Designing an antibody against the La-type domain of LHP1

The target is the HTH La-type RNA-binding domain of LHP1 from Cryptococcus neoformans var. grubii serotype A. The site is a mostly helical surface that mixes aromatic and polar side chains, and the binder is an antibody Fv.

Target sequence: VPNLDPLRFYVLGQVEYYFSMQNLAMDFFLRQQMDSEGWIDIAMIASFNRIKSLTPETSIVRECMILSNYLEVREDKVRLSGAESHRWVLP

Starting design: VH: EVQLVQSGAEVKKPGESLKISCKGSGYTFTSYFIGWVRQMPGKGLEWMGDIYPRISGAYYSEKFKVQVTISADKSISTAYLQWSSLKASDTAMYYCARTLNEDPLEFAYWGQGTLVTVSS VL: DIVMTQTPLSLSVTPGQPASISCRSSQSFEDIYGDISLHWYLQKPGQSPQLLIYEVSNRFEGVPDRFSGSGSGTDFTLKISRVEAEDVGVYYCMQFYRPPRTFGQGTKVEIK

Structure prediction before any mutation:
């Protein structure tokens, strides 16, 4: 296991939760932030109080998202990877 | 049904090692944080550390950081709390607890506790 | 570290009367997305702690509606509208607004 900074440990868990089925099924707010291809601005997620309480650095949030097998990062945006990428997009 | 079952009570002498366990069932073990909480006789609750089994990473309270090791074995859905050299002051009840949701917030499901007694 | 201070530390209540427990944090908590990570636990005599209220005001599954939580900023309150014999035990608040997790020192509730 990579030796994660303690703050990154919690950031990784938190971002994976946001994009989990458990959360997305109930999280209409987050789904509203998705574009038609499922992308959300990383800066938007980094602005959540829960994330800010762990780190002020958007770059740390981005790094944690890259470590996840469930997430795809492109430039300043994030989405669920693979077949799940469009599943939660609102019409 | 979510259950956390801890290993049985221990009576030890100062200087001995000990590893106690917390076996989770009824949920996907790797998806939830597990925390360890100490309660000294007649005292309140003290958070010791969390583990995120997906990555086997642990985060410790500064008080306990050099005194214990927190680990997990994903293949048998079990978290561990371990001492290399027990002290009499380690006499306490030790609880494991799982978070309500997959994010690292409130503890919702608690083990039954493991009483550790360390005396000469 | 965020220090959580509970008052009172001990409370003796006539059955059927209300009870109120305060938990004060050393830092102000903010809430923009999601609820504040401030939670309440009950430890009945001889038992493990059990979750009562999570994120300030949400009752956990199976918790009677006589328990309620409120608060913001630095001041949080757990109320029991009518104390019953089964409510005896020690009540703890716990925060995870930011690491490390910290508990209040506990409030012992007894029936007189």
């Amino acid at each position: 296991v990579p030796n994660l900074d303690p703050l990154r440990f919690y950031v990784l868990g938190q971002v994976e939760y946001y994009f989990s089925m458990q959360n997305l099924a109930m999280d209409f707010f987050l789904r509203q932030q998705m574009d038609s291809e499922g992308w959300i601005d990383i800066a938007m997620i980094a602005s959540f109080n829960r994330i800010k309480s762990l780190t002020p650095e958007t770059s740390i949030v981005r790094e944690c998202m890259i470590l996840s097998n469930y997430l795809e990062v492109r430039e300043d945006k994030v989405r669920l990877s693979g077949a799940e990428s469009h599943r939660w997009v609102l019409p | 049904e979510v259950q956390l079952v801890q290993s049985g009570a221990e009576v030890k002498k100062p200087g001995e090692s000990l590893k106690i366990s917390c076996k989770g069932s009824g949920y996907t073990f790797t998806s939830y944080f597990i925390g360890w909480v100490r309660q000294m006789p007649g005292k309140g609750l003290e958070w010791m550390g969390d583990i995120y089994p997906r990555i086997s990473g642990a985060y410790y309270s500064e008080k306990f950081k050099v005194q214990v090791t927190i680990s997990a074995d994903k293949s048998i859905s079990t978290a561990y709390l371990q001492w290399s050299s027990l002290k009499a002051s380690d006499t306490a009840m030790y609880y494991c607890a799982r978070t309500l949701n997959e994010d690292p917030l409130e503890f919702a499901y608690w083990g039954q506790g493991t009483l550790v007694t360390v005396s000469s | 570290d965020i220090v959580m201070t509970q008052t009172p530390l001990s409370l003796s209540v006539t059955p059927g009367q209300p009870a109120s427990i305060s938990c004060r944090s050393s830092q102000s908590f903010e809430d923009i997305y999601g609820d504040i990570s401030l939670h309440w636990y009950l430890q009945k005599p001889g038992q493990s702690p059990q979750l009562l209220i999570y994120e300030v005001s949400n009752r956990f599954e199976g918790v009677p509606d006589r328990f309620s939580g409120s608060g913001s900023g630095t001041d949080f309150t757990l109320k029991i509208s009518r104390v019953e014999a089964e409510d005896v035990g020690v009540y703890y608040c716990m925060q995870f607004y930011r690491p490390p997790r910290t508990f209040g020192q506990g409030t012992k509730v007894e029936i007189k």

Binder residues are marked HC (heavy chain) or LC (light chain), and unmarked residues belong to the target. Numbering is sequential along each chain, following no antibody scheme. All structures and binding outcomes here are computed predictions, and none was measured in an experiment. Each variant is made from the incumbent, the best design so far, and compared with it.

1. What do HC D103E and HC L105N in CDR-H3 do together with LC Y97F in CDR-L3? Result: The variant is a better predicted binder and becomes the incumbent. HC D103 only rested against Y17, whereas the longer glutamate also makes a hydrogen bond to Q14 and a salt bridge to R50. That reach plausibly outweighs the loss of HC L105's packing on R50 and LC Y97's backbone hydrogen bond to S53, though the mutations are not tested separately.

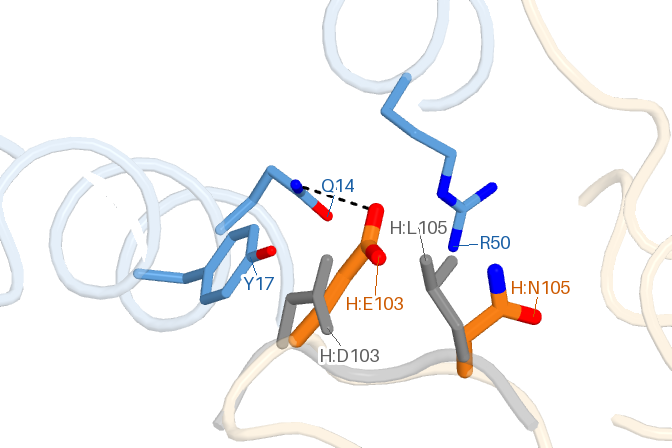
HC D103E and HC L105N near Q14, Y17 and R50, with old side chains gray, new ones orange and target residues blue. Each close-up shows one of several predicted models, with close polar atoms joined by dashes; the text goes by what most predictions agree on, which may be fewer bonds.

2. How does the design respond to HC Y32R, HC D50W and HC P104L, one in each heavy-chain CDR? Result: It is a far poorer predicted binder, and the incumbent stays. Before, HC Y32 hydrogen-bonded to Q22, HC D50 hydrogen-bonded to Y10, and HC P104 fitted against Y10, G13 and Q14. The variant cannot be placed reliably, so crowding around Y10 by the larger side chains is only a guess.

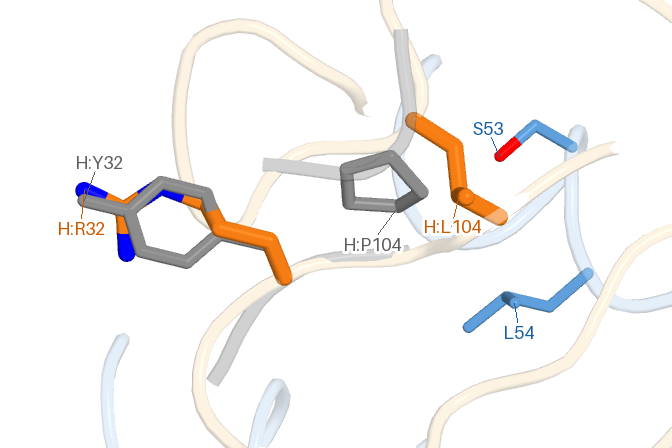
HC P104L and HC Y32R with S53 and L54, the old binder overlaid on the new pose.

3. What follows from HC Y52L in CDR-H2, HC E103N in CDR-H3 and LC P99A in CDR-L3? Result: This far poorer predicted binder is dropped. Lacking tyrosine's ring and hydroxyl, HC L52 keeps F9 but loses G13 and the hydrogen bond to E16. The shorter, neutral HC N103 keeps Y17 but gives up Q14 and R50, and LC A99 keeps Y10 but not L54. Any of these losses could contribute.

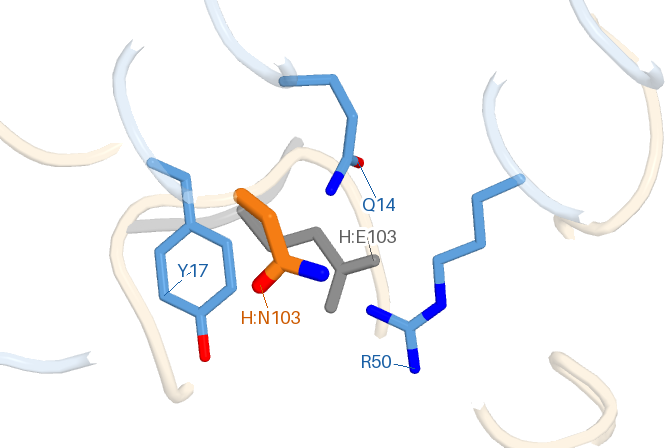
HC E103N beside Q14, Y17 and R50.

4. What if HC Y52L comes with HC E102M in CDR-H3 and LC Y33R in CDR-L1? Result: The combination is a poorer predicted binder and is not kept. HC L52 again loses G13 and E16. HC M102 retains the backbone hydrogen bond to Q22 and adds packing on S20, while LC R33 trades N49 for F48 and a salt bridge to D27. The new contacts apparently fail to cover the losses.

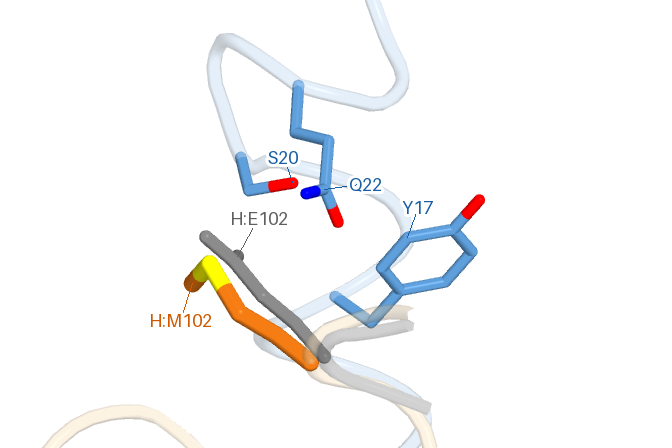
HC E102M beside Y17, S20 and Q22.

5. How do HC N101R in CDR-H3, LC E30D in CDR-L1 and LC R98K in CDR-L3 fare? Result: They give a better predicted binder, and all are carried forward. HC N101 only grazed Y17 and Q22, but the long arginine lies against Y17. Neither light-chain position holds the target firmly before or after, so the arginine is the likeliest contributor, although it is not isolated.

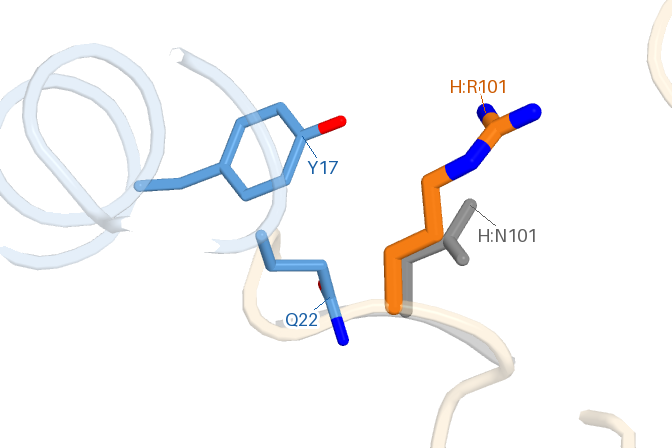
HC N101R with Y17 and Q22.

6. What comes of HC S31D in CDR-H1, HC P53I in CDR-H2 and LC I32D in CDR-L1? Result: The variant is a slightly better predicted binder and takes over as incumbent. Neither heavy-chain position has a lasting contact before or after. LC D32 brushes N49 where isoleucine made no stable contact, and HC I55 leaves F9. The contacts do not explain the gain.

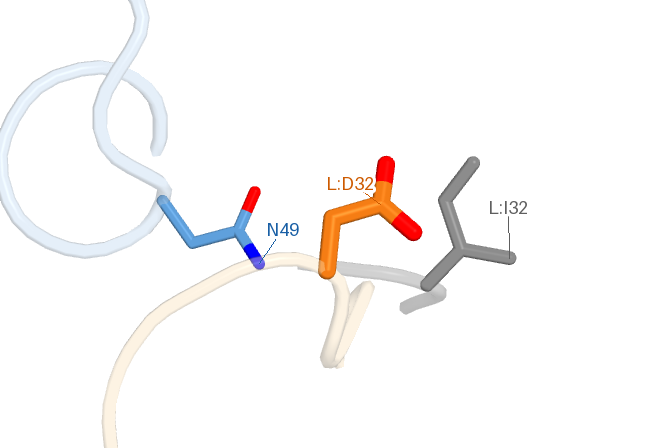
LC I32D near N49.

7. What happens with HC Y32Q, HC Y52I and HC E102T, spread across the heavy-chain CDRs? Result: A far poorer predicted binder emerges, leaving the incumbent in place. The hydrogen bonds to Q22 from HC Y32 and the HC E102 backbone disappear. HC I52 keeps F9 but loses L12, G13 and E16, again suggesting that an aliphatic side chain cannot do all of this tyrosine's work.

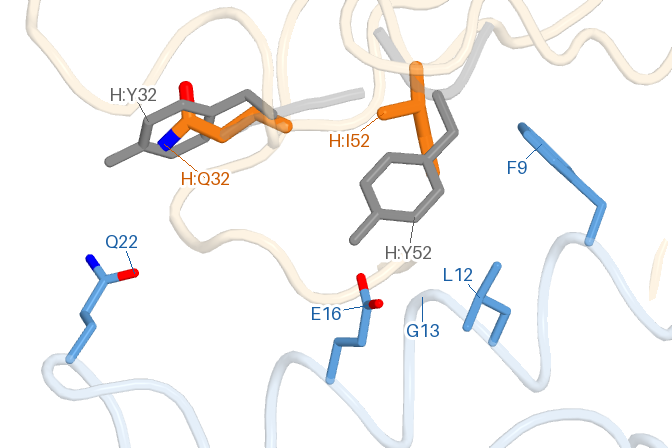
HC Y52I and HC Y32Q with F9, L12, G13, E16 and Q22.

8. What is the effect of HC N105S in CDR-H3, LC D32S in CDR-L1 and LC K98R in CDR-L3? Result: Predicted binding is about the same, so the incumbent remains. HC S105 loses a faint touch on R50, LC S32 sits more firmly on N49, and LC R98 only skims S53, where lysine packed. These look like minor exchanges at the rim.

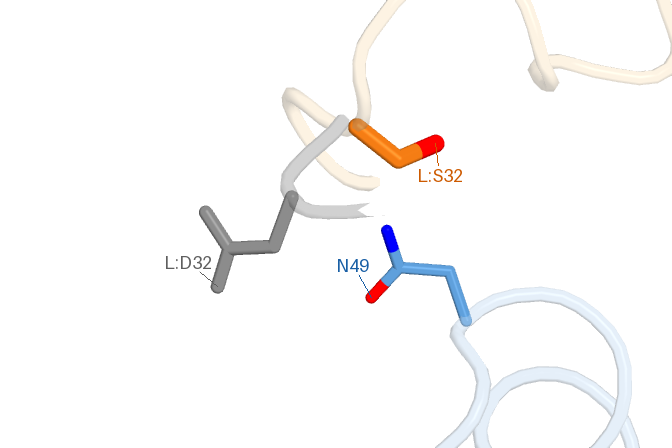
LC D32S near N49.

9. What about HC E102P in CDR-H3 with LC D30E and LC Y33D in CDR-L1? Result: The variant is a comparable predicted binder and is not adopted. Proline, which has no backbone NH, loses the hydrogen bond to Q22 but lies against Y17 and Q22. LC D33 gives up tyrosine's contacts with F29, F48 and N49, and LC E30 stays marginal. New hydrogen bonds from HC Y59 to the backbone of L4 and D5 may offset the losses.

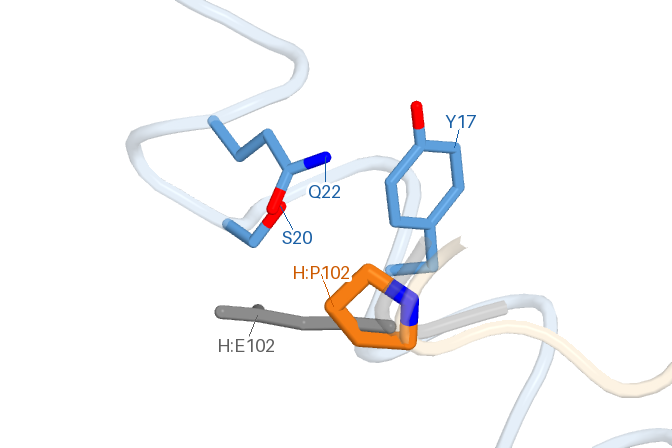
HC E102P with Y17, S20 and Q22.

10. What does LC Y33D do alone? Result: It makes a slightly better predicted binder, the new incumbent. Tyrosine packed against F29 and F48 and made a backbone hydrogen bond to N49, while aspartate merely grazes N49. The gain belongs to this mutation, but the contacts do not account for it. That aromatic packing appears dispensable.

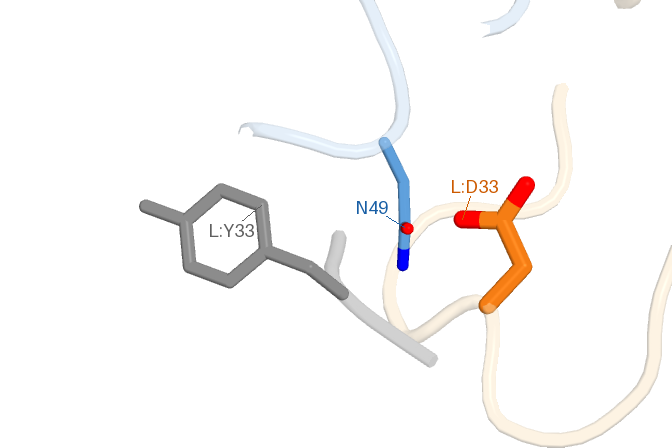
LC Y33D near N49, the old binder overlaid on the new pose.

11. Where do HC R101N and HC E102P in CDR-H3 lead when joined by LC D32I in CDR-L1? Result: The variant is a poorer predicted binder and is set aside. HC N101 keeps Y17 and hydrogen-bonds to Q22, but HC P102 and HC Y32 lack the earlier hydrogen bonds to Q22. LC I32, like the aspartate, hardly meets the target, so it may leave a hydrophobic group unfavorably exposed.

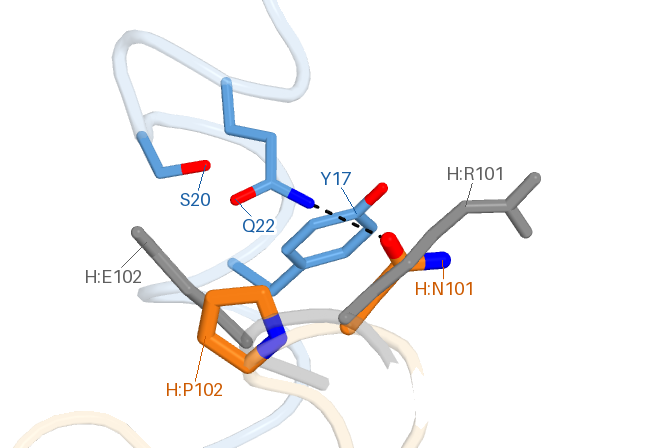
HC E102P and HC R101N with Y17, S20 and Q22.

12. How does CDR-H2 respond to HC D50V, HC R54G and HC Y59L? Result: The design is a far poorer predicted binder and is discarded. The mutations remove the groups that hydrogen-bonded to Y10, paired with the charge of E16, and covered P6, F9 and Y10. No dependable pose remains, which suggests that this loop anchors the complex without showing which residue matters most.

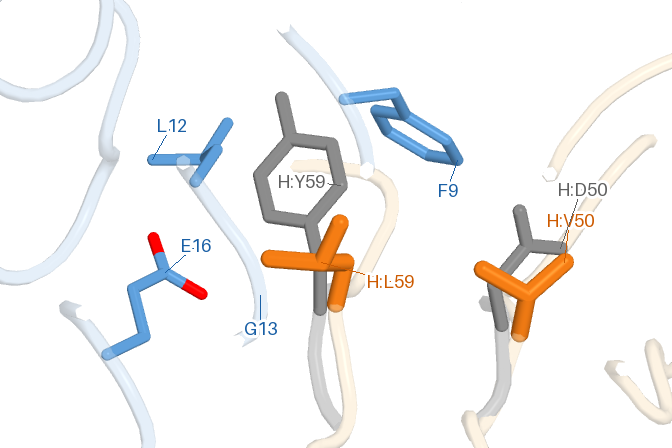
HC Y59L and HC D50V with F9, L12, G13 and E16, the old binder overlaid on the new pose.

13. What if HC R101N and LC D32I are combined with LC F97Y in CDR-L3? Result: This is a poorer predicted binder, and the incumbent holds. HC N101 keeps Q22 but loses Y17, and LC I32 loses the light touch on N49. LC Y97 makes backbone hydrogen bonds to R50 and S53 but no longer packs on S53. The pair shared with variant 11 is the natural suspect.

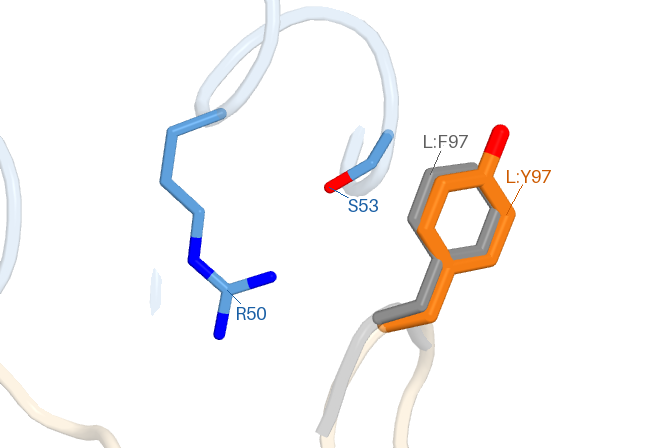
LC F97Y beside R50 and S53.

14. And what of HC R101N and LC F97Y with HC E102P? Result: Predicted binding is essentially unchanged, and nothing is carried forward. HC N101 and HC P102 meet Y17 and Q22 as in variant 11, and LC Y97 keeps the backbone hydrogen bond to S53. Unlike variants 11 and 13, this one retains LC D32. That points toward LC D32I as their liability and suggests HC R101 is replaceable.

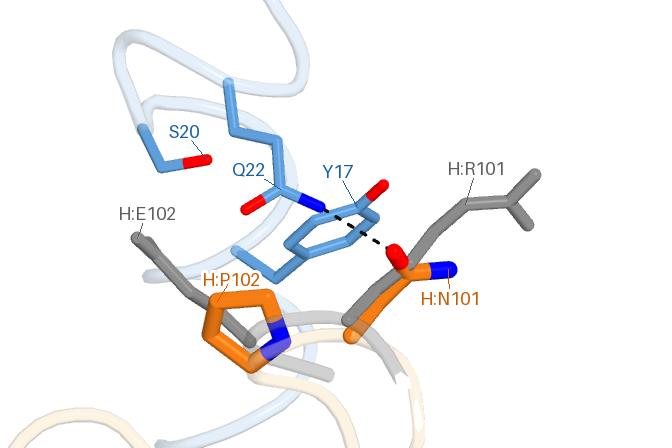
HC E102P and HC R101N beside Y17, S20 and Q22.

15. What do HC R54L in CDR-H2, HC P104W in CDR-H3 and LC F96E in CDR-L3 bring? Result: They yield a far poorer predicted binder, which is rejected. With no trustworthy pose, the new contacts are unknown. Leucine cannot replace the salt bridge to E16, tryptophan may not fit where proline met Y10, G13 and Q14, and glutamate puts a charge where a ring lay against Y10.

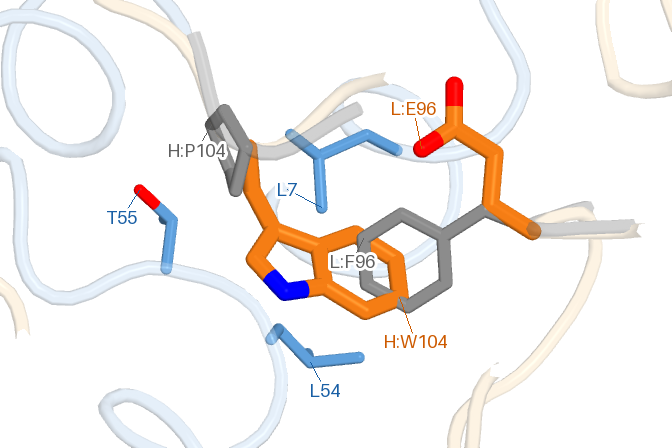
HC P104W and LC F96E with L7, L54 and T55, the old binder overlaid on the new pose.

16. How does HC T99G in CDR-H3 fare alongside the reversions LC D33Y and LC F97Y? Result: The variant is a far poorer predicted binder, so the incumbent stands. The antibody shifts on the target: LC Y33 meets K52 and S53 instead of N49, LC Y97 leaves S53, and HC R101 leaves Y17. HC T99 had no stable target contact, but glycine may loosen its loop. This is an inference from the modest effects seen at the two light-chain positions elsewhere.

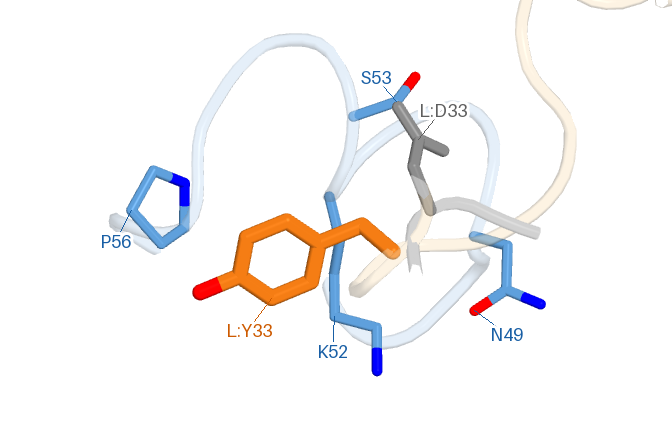
LC D33Y with N49, K52, S53 and P56, the old binder overlaid on the new pose.

17. What changes with HC G57V in CDR-H2 plus LC F97Y and LC K98H in CDR-L3? Result: The variant is a similar predicted binder and does not replace the incumbent. HC V57 packs on F9, which glycine only brushed, and LC H98 turns a faint contact with S53 into a hydrogen bond to its backbone. LC Y97 holds S53 as phenylalanine did. Losing HC I55's contact with L12 and HC E103's hydrogen bond to Q14 may cancel the gains.

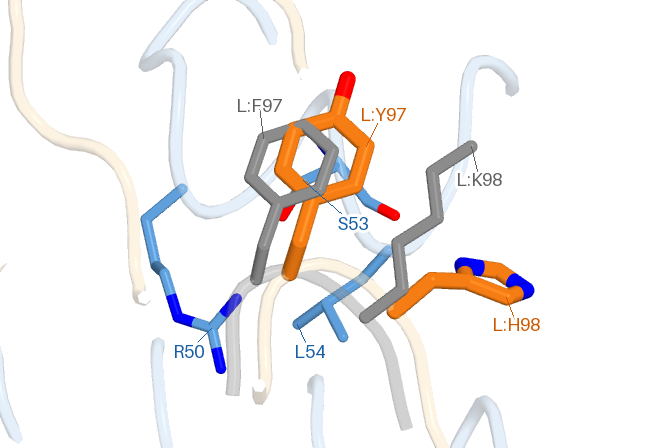
LC F97Y and LC K98H with R50, S53 and L54.

The overall best is variant 10, a far better predicted binder than the start, with a confidently modelled interface. It carries HC S31D, HC P53I, HC N101R, HC D103E and HC L105N, together with LC E30D, LC I32D, LC Y33D, LC Y97F and LC R98K.

Final design: VH: EVQLVQSGAEVKKPGESLKISCKGSGYTFTDYFIGWVRQMPGKGLEWMGDIYIRISGAYYSEKFKVQVTISADKSISTAYLQWSSLKASDTAMYYCARTLREEPNEFAYWGQGTLVTVSS VL: DIVMTQTPLSLSVTPGQPASISCRSSQSFDDDDGDISLHWYLQKPGQSPQLLIYEVSNRFEGVPDRFSGSGSGTDFTLKISRVEAEDVGVYYCMQFFKPPRTFGQGTKVEIK

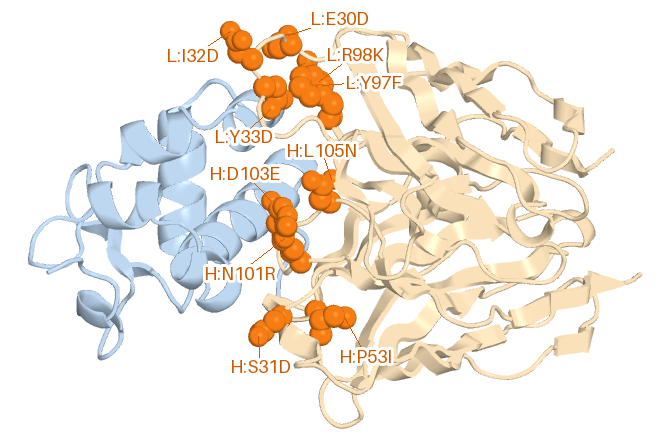
The final complex, with the target pale blue, the binder pale orange and side chains that differ from the start as orange spheres.

What does this target want from a binder? Most mutations came in groups, so the preferences are largely inferred. The predictions favor ring-shaped side chains over the patch of F9, Y10 and G13, supplied by HC F33, HC Y52, HC Y59, HC P104, LC F96 and LC P99. Around it they favor polar partners with enough reach: HC D50 for Y10, HC Y52 and HC R54 for E16, HC E103 for Q14, and HC Y32 for Q22.

There is more latitude at HC 101 and HC 102, beside Y17 and Q22, and either phenylalanine or tyrosine can serve at LC 97, beside S53. At the CDR-L1 rim, the predictions lean toward a small polar residue at LC 32 and aspartate at LC 33. They disfavor designs that make HC 52 aliphatic, put bulk at HC 104, strip the charges from HC 50 and HC 54, add a charge at LC 96, or place glycine at HC 99.